# Mutating a minibinder against PqqD

The target is PqqD, the pyrroloquinoline quinone biosynthesis peptide chaperone, from an unclassified Alteromonas.

Target sequence: MSCREVLMTMSNSQDSVSDNVTGSGLTQELTQELSQKLAKAPKLNRLFRLQFEKAQDCHVLLFPEGMIKLNPSAAEILTRVDGVKTQQEICDELRVAFPDAPEDLDEDVKAFLLHAEEKKWVVYVE

Starting binder sequence: MIELKEEHIELLKKYLSKEDFEAFKANIGKYKPYFANNSKREGYYLFQSLVIYYKDDDEPVIMLFILKDKNGNYRGIVDVDGLPR

In silico complex, binder last:
């Protein structure tokens, strides 16, 4: 895991906009990386196959070493991951589909996709 | 080239379309397989997977997932991309 990926994982930490953080270059690099991911489209990793399993009444991710059962929120996000829709467009789609979604939906989607990338479930394309 | 055993070829023959199997056979010297066995629980789950790569590539050409239900019945899911044709 690169230093940038660690800092992205720590995005749950308090936002620090102090000049010393901005002057370090890590804040600029992190901001640029996050902005680039918001403009990029996530795509399911080629080794993973998203599948609805009728007998289990849920979506699963199939990969060579196993199968992951998805909760409904993860399934709603991942079924919209197609290598075309950006992260923001996925958020916008979810707000249309779930108009009563809480205000923090966008942050939850961002955090989920960040973890999915760390787990190699998704990759980003432009 | 020792990675493709007869058992792997028979699984691919069973689950690939005839066209895809012939394309696979025509290029048999160019592949490396990867597989895992996953049969651990009663009910519906991944029993076995087979992934075929070109020898110098980390992108899969064929993925085969074999699922097993609680009655012991198997179902294959096949994903093919980039077979030479």
């Amino acid at each position: 895991m690169s230093c940038r990926e660690v800092l992205m994982t720590m995005s749950n930490s308090q936002d620090s906009v102090s000049d010393n953080v901005t002057g370090s270059g890590l804040t600029q690099e992190l901001t640029q990386e996050l902005s680039q991911k918001l403009a990029k489209a996530p795509k399911l990793n080629r080794l993973f196959r998203l599948q609805f399993e009728k007998a289990q009444d849920c979506h699963v991710l199939l990969f060579p070493e196993g199968m992951i059962k998805l909760n409904p929120s993860a399934a709603e996000i991942l079924t919209r991951v197609d290598g075309v829709k950006t992260q923001q467009e996925i958020c916008d789609e979810l707000r249309v589909a779930f108009p009563d979604a809480p205000e923090d939906l966008d942050e939850d989607v961002k955090a989920f996709l960040l973890h999915a990338e760390e787990k190699k479930w998704v990759v980003y394309v432009e | 080239m020792i990675e493709l055993k007869e058992e792997h070829i028979e699984l691919l023959k069973k689950y690939l379309s005839k066209e895809d199997f012939e394309a696979f056979k025509a290029n048999i010297g160019k592949y490396k397989p990867y597989f895992a066995n996953n049969s651990k629980r009663e009910g519906y789950y991944l029993f076995q997977s087979l992934v075929i790569y070109y020898k110098d590539d980390d992108e899969p050409v064929i993925m085969l997932f074999i699922l097993k239900d609680k009655n012991g019945n198997y179902r294959g899911i096949v994903d093919v991309d980039g077979l030479p044709r």

All structures and outcomes here were predicted by computer, and none was measured in an experiment.

## The binder's sheet and flanking loops

The first variant combined Leu46Ile, Phe65Val and Ile77Gln. Loop residue Leu46 had touched target Gly66, Phe65 on strand 3 had rested on target Leu62, Phe63 and Pro64, and Ile77 on strand 4 had met target Arg49 and Gln51. The variant ranked far lower than the starting design, which remained the parent sequence. No reliable complex was predicted. Shrinking Phe65 may have uncovered a hydrophobic patch, though any of the three mutations could have contributed.

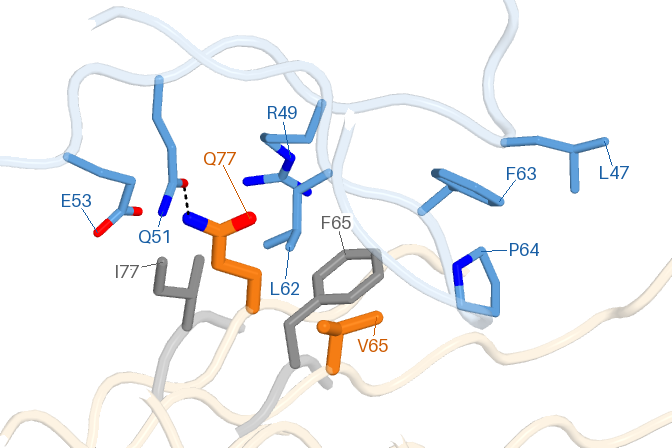
Phe65Val and Ile77Gln near target Arg49, Gln51, Leu62 and Phe63, with old side chains gray, new ones orange and target residues blue. In every panel, a dashed line is a polar contact in that particular model; the discussion ignores those that don't recur across predictions.

Asn38Ser changed a loop residue that grazed target Pro64, Glu65 and Gly66, while Met63Glu replaced a strand 3 side chain lying against target Arg46 and Leu47. The pair was predicted to bind much worse, and the binder could not be placed with confidence. Glutamate might look like a partner for the arginine, but burying its charge beside the leucine was probably costly.

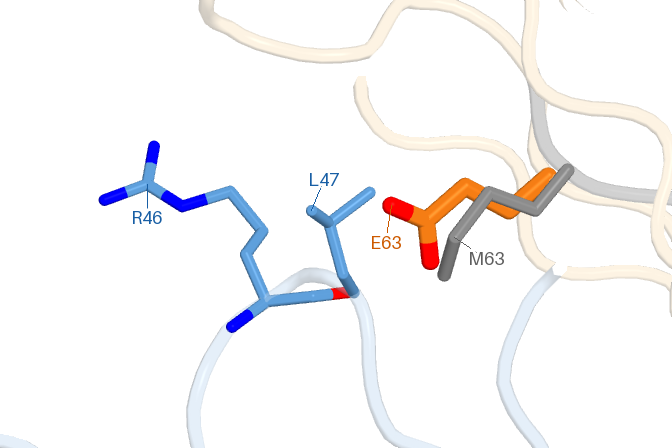
Met63Glu beside target Arg46 and Leu47, overlaid on the parent's pose.

Ser49Trp, Phe65Ile and Ile77Trp came next. Ser49 on strand 2 had hydrogen-bonded to the backbone of target Pro64, Phe65 had covered the Leu62 patch on the target, and Ile77 had touched target Arg49 and Gln51. This variant was far inferior by the score, with no dependable binding mode. Two tryptophans may have crowded the sheet just as it lost a short hydrogen-bonding side chain and the Phe65 ring.

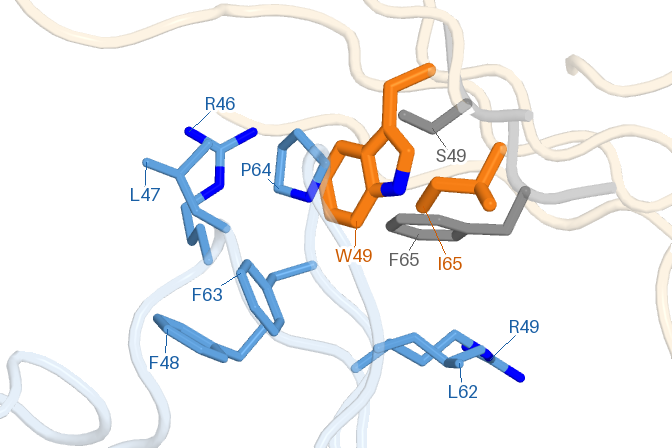
Ser49Trp and Phe65Ile near target Leu47, Leu62, Phe63 and Pro64.

Another variant carried Tyr44Trp, Val51Glu and Glu59Arg. Loop residue Tyr44 had touched target Ala55 and made a backbone hydrogen bond to target Gln56. Val51 on strand 2 had met target Pro64, and Glu59, in another loop, target Arg46. The set was expected to reduce affinity sharply, and its pose was uncertain. A charge against proline and an arginine facing another arginine were both plausible liabilities.

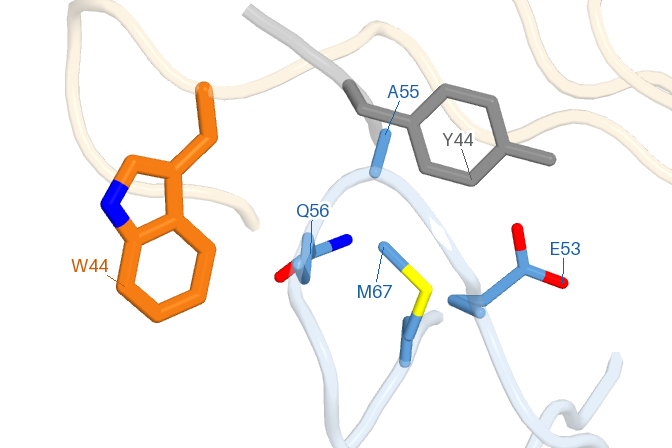
Tyr44Trp near target Ala55 and Gln56, superimposed on the parent's pose.

## Around target Glu53 and Pro64

Leu46Tyr and Arg75Tyr altered the loop contact with target Gly66 and a strand 4 salt bridge to target Glu53. The ranking was essentially unchanged, so the parent sequence stayed. Tyr75 hydrogen-bonded to that glutamate, while Tyr46 found no stable partner. Binder Asp79 gained a salt bridge to target Arg46, and binder Phe65 lost touch with target Pro64. Gains and losses may have cancelled.

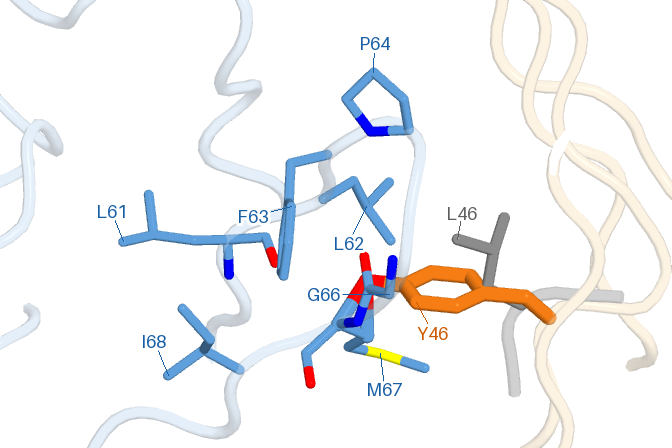
Leu46Tyr near target Pro64, Gly66 and Met67.

Arg75Lys shortened the side chain bridging to target Glu53, and Val78Asp changed a strand 4 residue that only brushed target Arg49. Together they ranked far lower, and no convincing complex emerged. Since tyrosine at position 75 had been tolerated in the preceding variant, suspicion fell more on Asp78, as aspartate suits a strand much less well than valine.

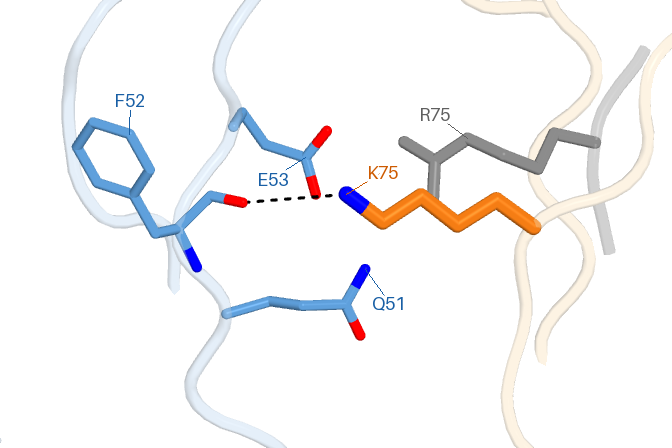
Arg75Lys beside target Gln51, Phe52 and Glu53.

Val51Thr was paired with Tyr74Leu. The valine had leaned on target Pro64, whereas the strand 4 tyrosine had no persistent target contact. This variant was predicted to bind better and became the parent sequence. Thr51 only skimmed the proline, Leu74 stayed out of the interface, and binder Phe65 lost its contact with target Pro64. These contacts did not explain the gain.

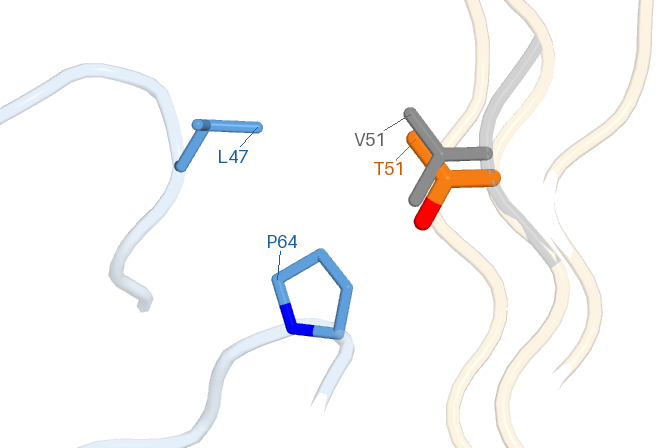
Val51Thr near target Leu47 and Pro64.

## Partners for the target's charged residues

Tyr34Arg and Met63Phe followed. On strand 1, Tyr34 had lain against target Pro64 and Glu65 and hydrogen-bonded to the latter, while Met63 had covered target Arg46 and Leu47. The variant was predicted to bind far worse, even though Arg34 formed a salt bridge with target Glu65 and Phe63 touched target Arg49 as well as the old partners. Perhaps an exposed ion pair could not replace the tyrosine's packing, or a rigid ring fitted less well than methionine.

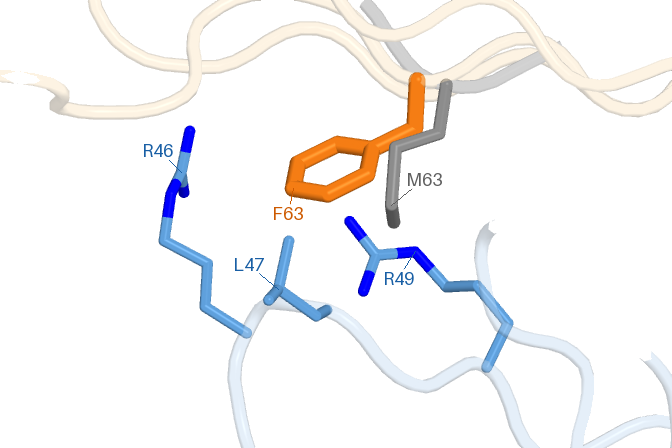
Met63Phe among target Arg46, Leu47 and Arg49.

Glu59Met and Asp81Tyr both faced target Arg46, which Glu59 now touched only lightly and Asp81, on strand 4, held in a salt bridge. The pair ranked lower. Both new side chains lay against the arginine, and Tyr81 hydrogen-bonded to its backbone. Elsewhere, binder Tyr45 engaged target Glu53 and Ala55 as binder Tyr44 left target Gln56. The extra packing apparently did not repay the loss of two negative charges near the arginine.

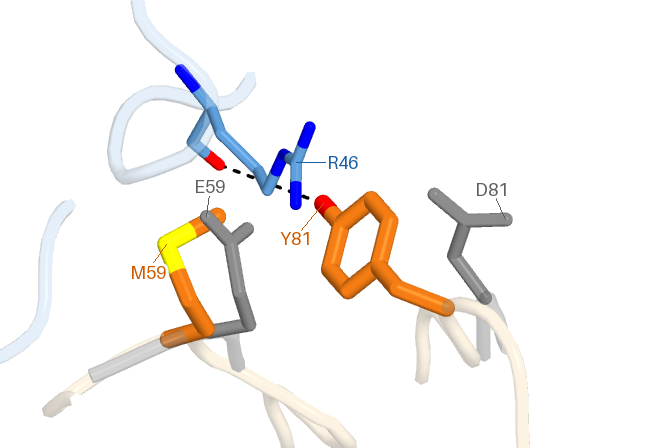
Asp81Tyr and Glu59Met around target Arg46.

The next variant combined Tyr45Phe, Leu67Val and Arg75Tyr. Loop residue Tyr45 had grazed target Met67, Leu67 on strand 3 had just reached target Glu53 and Leu62, and Arg75 had paired with that glutamate. It was inferior by the score. Phe45 settled against target Glu53, Gln56, Leu62 and Met67, and binder Glu59 and Asp79 engaged target Arg46. However, Val67 and Tyr75 had no lasting contacts, binder Tyr34 lost its hydrogen bond, and binder Tyr44 lost its packing. These scattered losses seemed to outweigh the gains.

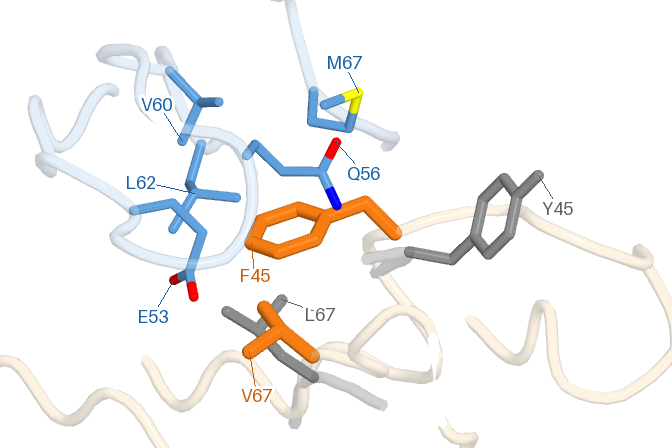
Tyr45Phe and Leu67Val near target Glu53, Gln56, Leu62 and Met67.

Phe65Tyr, Leu67Val and Asp81Asn changed the ring on target Leu62 and Phe63, the light contact with target Glu53 and Leu62, and the salt bridge to target Arg46. They were expected to reduce affinity greatly. Tyr65 kept the packing and added a hydrogen bond to the backbone of target Leu47. But Val67 fell out of contact, Asn81 scarcely reached the arginine, and binder Tyr44 came away from target Ala55 and Gln56. Lost charge, lost reach and the cost of burying a hydroxyl could each have mattered.

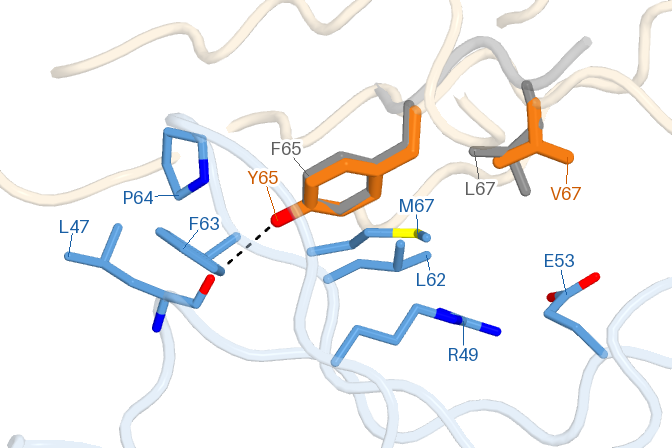
Phe65Tyr and Leu67Val near target Leu47, Leu62 and Phe63.

Asn38Tyr, Thr51Val and Gly76Val were tried together. Asn38 had brushed target Pro64 and Glu65, Thr51 had skimmed the same proline, and Gly76 on strand 4 had no regular partner. The variant ranked lower. Tyr38 lay on target Glu65 and hydrogen-bonded to its backbone, and Val51 regained the proline contact, but binder Tyr34 lost its hydrogen bond to that glutamate. That loss, the return to valine at 51 or added bulk at 76 might have been responsible.

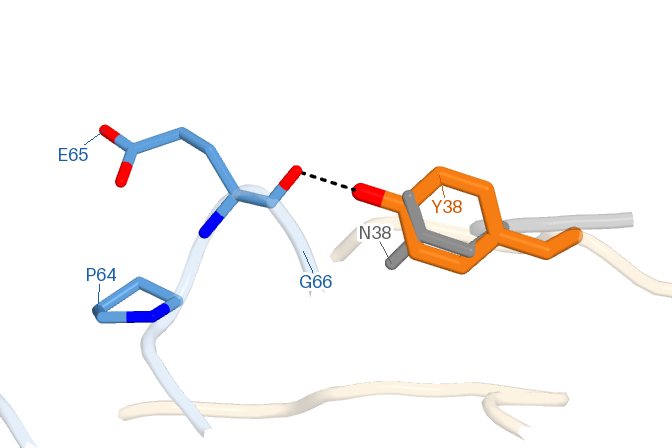
Asn38Tyr beside target Pro64, Glu65 and Gly66.

Asn38Tyr appeared again with Glu59Trp and Asp81Trp. Asn38 had made only glancing contact with target Pro64 and Glu65, as had Glu59 with target Arg46, the salt-bridge partner of Asp81. This combination was predicted to bind worse. Tyr38 now had no consistent contact. Trp59 rested on the arginine, Trp81 hardly met it, and binder Met63 gained contact with target Pro64. Once more, bulk appeared a poor substitute for negative charge.

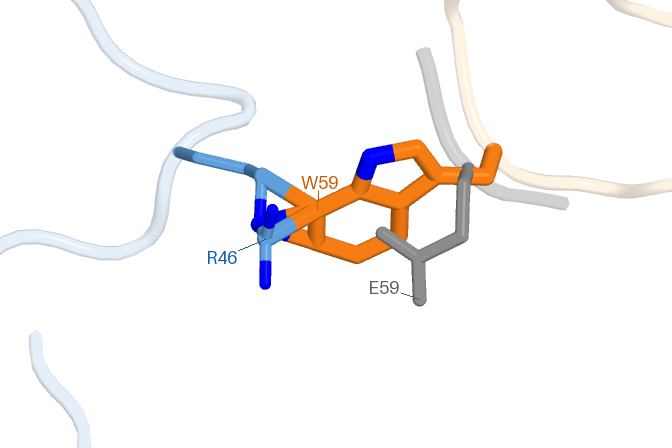
Glu59Trp next to target Arg46.

Met63Asp, Phe65Met and Asp79Arg spanned strands 3 and 4. Met63 had touched target Arg46 and Leu47, Phe65 had covered target Leu62 and Phe63, and Asp79 had just reached target Arg49. The variant ranked far lower and gave no trustworthy pose. It probably weakened the hydrophobic centre while setting a positive charge against the target's arginines.

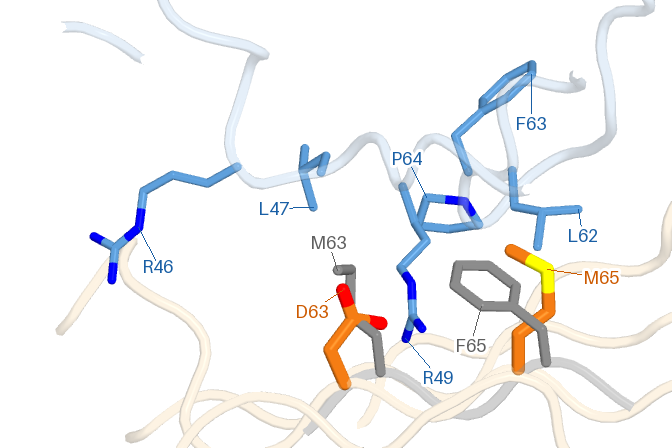
Phe65Met and Met63Asp near target Arg46, Leu47, Leu62 and Phe63, overlaid on the parent's pose.

## Along the target's strands and neighbouring loops

Tyr44Phe removed the hydroxyl from a ring lying on target Ala55 and Gln56, and Tyr53Gln changed a strand 2 residue that grazed target Leu47 and Pro64. The pair was expected to reduce affinity. Neither new residue held a contact, and the binder shifted, its Tyr45 engaging target Glu53 while its Tyr34 left target Pro64 and Glu65. One or both of the replaced tyrosines may have helped set the binder's orientation.

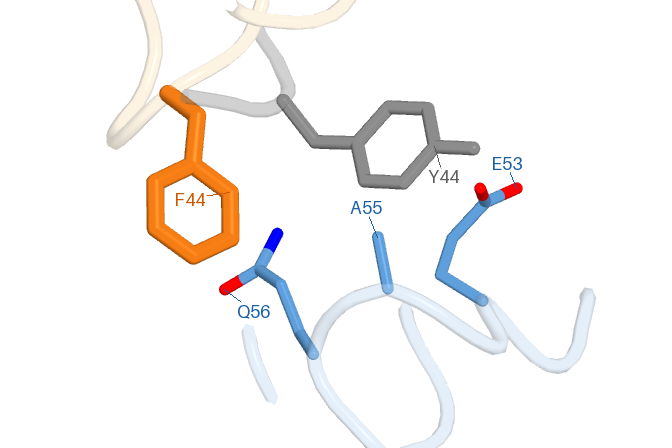
Tyr44Phe near target Glu53, Ala55 and Gln56.

Tyr54Leu came with Ile77Ser. Tyr54 on strand 2 had no stable target contact, and Ile77 had rested against target Gln51. The variant was superior by the score and became the parent sequence. Leu54 stayed clear of the target, while Ser77 hydrogen-bonded to the glutamine. Binder Tyr44 traded its packing for a hydrogen bond to the backbone of target Met67, binder Tyr45 bonded to target Glu53, and binder Tyr34 lost its hydrogen bond. A small hydroxyl plausibly suited this polar stretch, although an indirect effect of Leu54 could not be excluded.

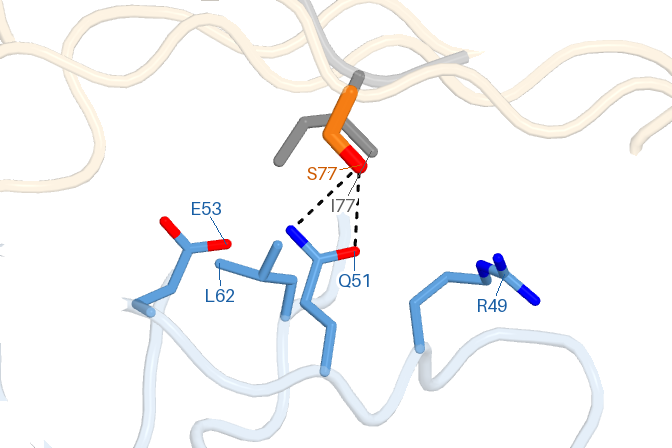
Ile77Ser near target Arg49, Gln51 and Glu53.

Glu59Thr and Leu67Val were made in this new parent, where Glu59 formed a salt bridge with target Arg46 and Leu67 sat against target Leu62. The result was predicted to bind much worse. Thr59 lost the arginine and Val67 only just reached the leucine, although binder Met63 picked up target Pro64. Both positions probably needed their reach, and position 59 its charge too.

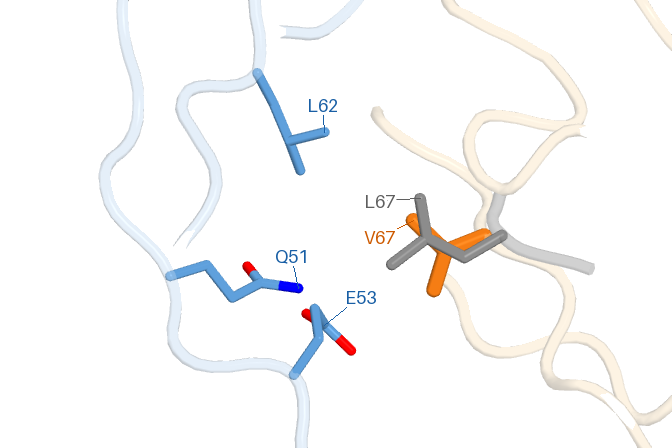
Leu67Val near target Gln51, Glu53 and Leu62.

Pro60Phe and Phe65Lys came next. Loop residue Pro60 had touched target Leu47 and made a backbone hydrogen bond to target Arg46, while Phe65 had lain across target Arg49, Leu62 and Phe63. The variant was far inferior by the score, and its placement was unresolved. Lysine likely put a charge on a hydrophobic patch beside an arginine, and removing proline may have loosened the loop.

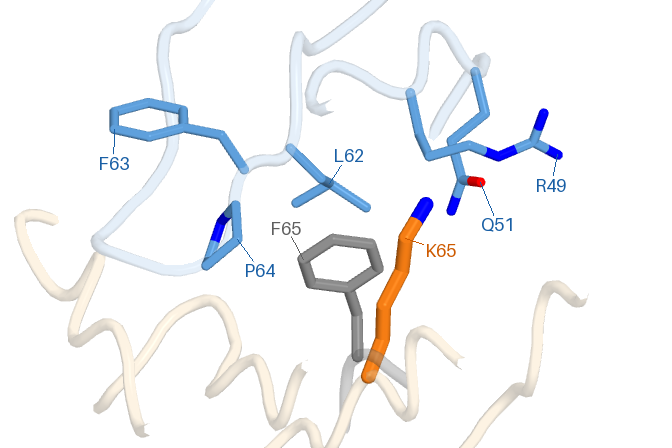
Phe65Lys near target Arg49, Leu62 and Phe63, superimposed on the parent's pose.

Ala36Asn, Asn38Phe and Tyr45Pro altered strand 1 and nearby loop positions. Ala36 had brushed target Pro64, and Asn38 had no steady partner in this parent. Tyr45 had touched target Glu53, Ala55, Gln56 and Met67, hydrogen-bonding to the glutamate. The trio was expected to enhance affinity and was kept. Asn36 hydrogen-bonded to the backbone of target Pro64, Phe38 covered target Glu65 and Gly66, and Pro45 retained target Gln56 and Met67. Binder Tyr34 also regained its bond to target Glu65. A fuller grip on that target loop may explain the gain, but a ring at 38 was no guarantee, since both Tyr38 variants had ranked lower.

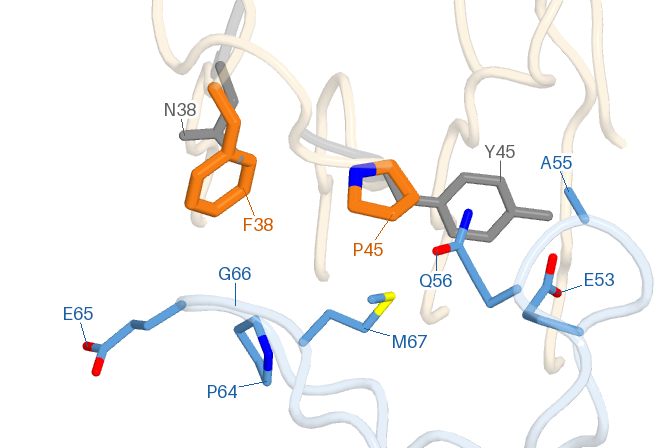
Tyr45Pro and Asn38Phe near target Gln56, Glu65, Gly66 and Met67.

## The whole interface

That variant was the best design overall and ranked far higher than the start. It carried Ala36Asn, Asn38Phe, Tyr45Pro, Val51Thr, Tyr54Leu, Tyr74Leu and Ile77Ser.

Final binder sequence: MIELKEEHIELLKKYLSKEDFEAFKANIGKYKPYFNNFSKREGYPLFQSLTIYLKDDDEPVIMLFILKDKNGNLRGSVDVDGLPR

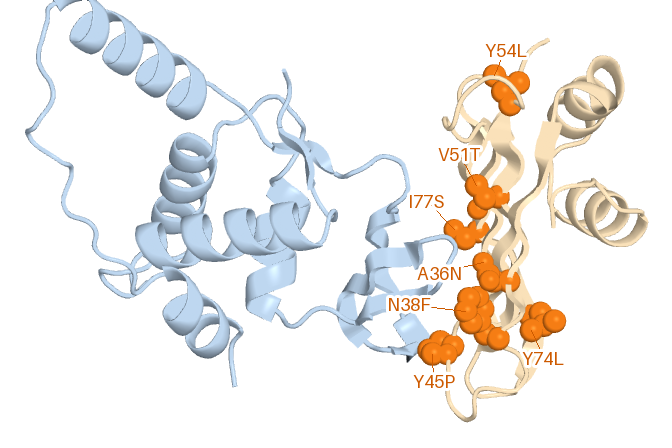
The final complex, with the target pale blue, the binder pale orange and side chains that differ from the start shown as orange spheres.

Because mutations always came in groups, preferences at single positions remained inferences. The predictions favored a hydrophobic centre on binder strand 3, with Met63 on target Leu47, Phe65 on target Arg49, Leu62 and Phe63, and Leu67 on target Leu62. Every variant that changed one of these three ranked lower.

Around the target loop from Pro64 to Gly66, they favored aromatic packing from binder Tyr34 and Phe38, hydrogen bonds to the target backbone from the short side chains of Asn36 and Ser49, and a compact Thr51. Binder Tyr44, Pro45 and Leu46 held the adjoining target Met67.

On the polar rim, they favored acidic binder residues at 59, 79 and 81 facing target Arg46 and Arg49, with binder Pro60 against target Arg46 and Leu47. A small polar Ser77 hydrogen-bonded to target Arg49 and Gln51. Binder Arg75 paired with target Glu53, though one variant gave up that salt bridge without a net penalty.

The changes to avoid, by these predictions, were charges in the hydrophobic centre or against target Pro64, a shorter side chain at binder position 67, and trading the acids near target Arg46 for bulky neutral groups, even when that added contacts.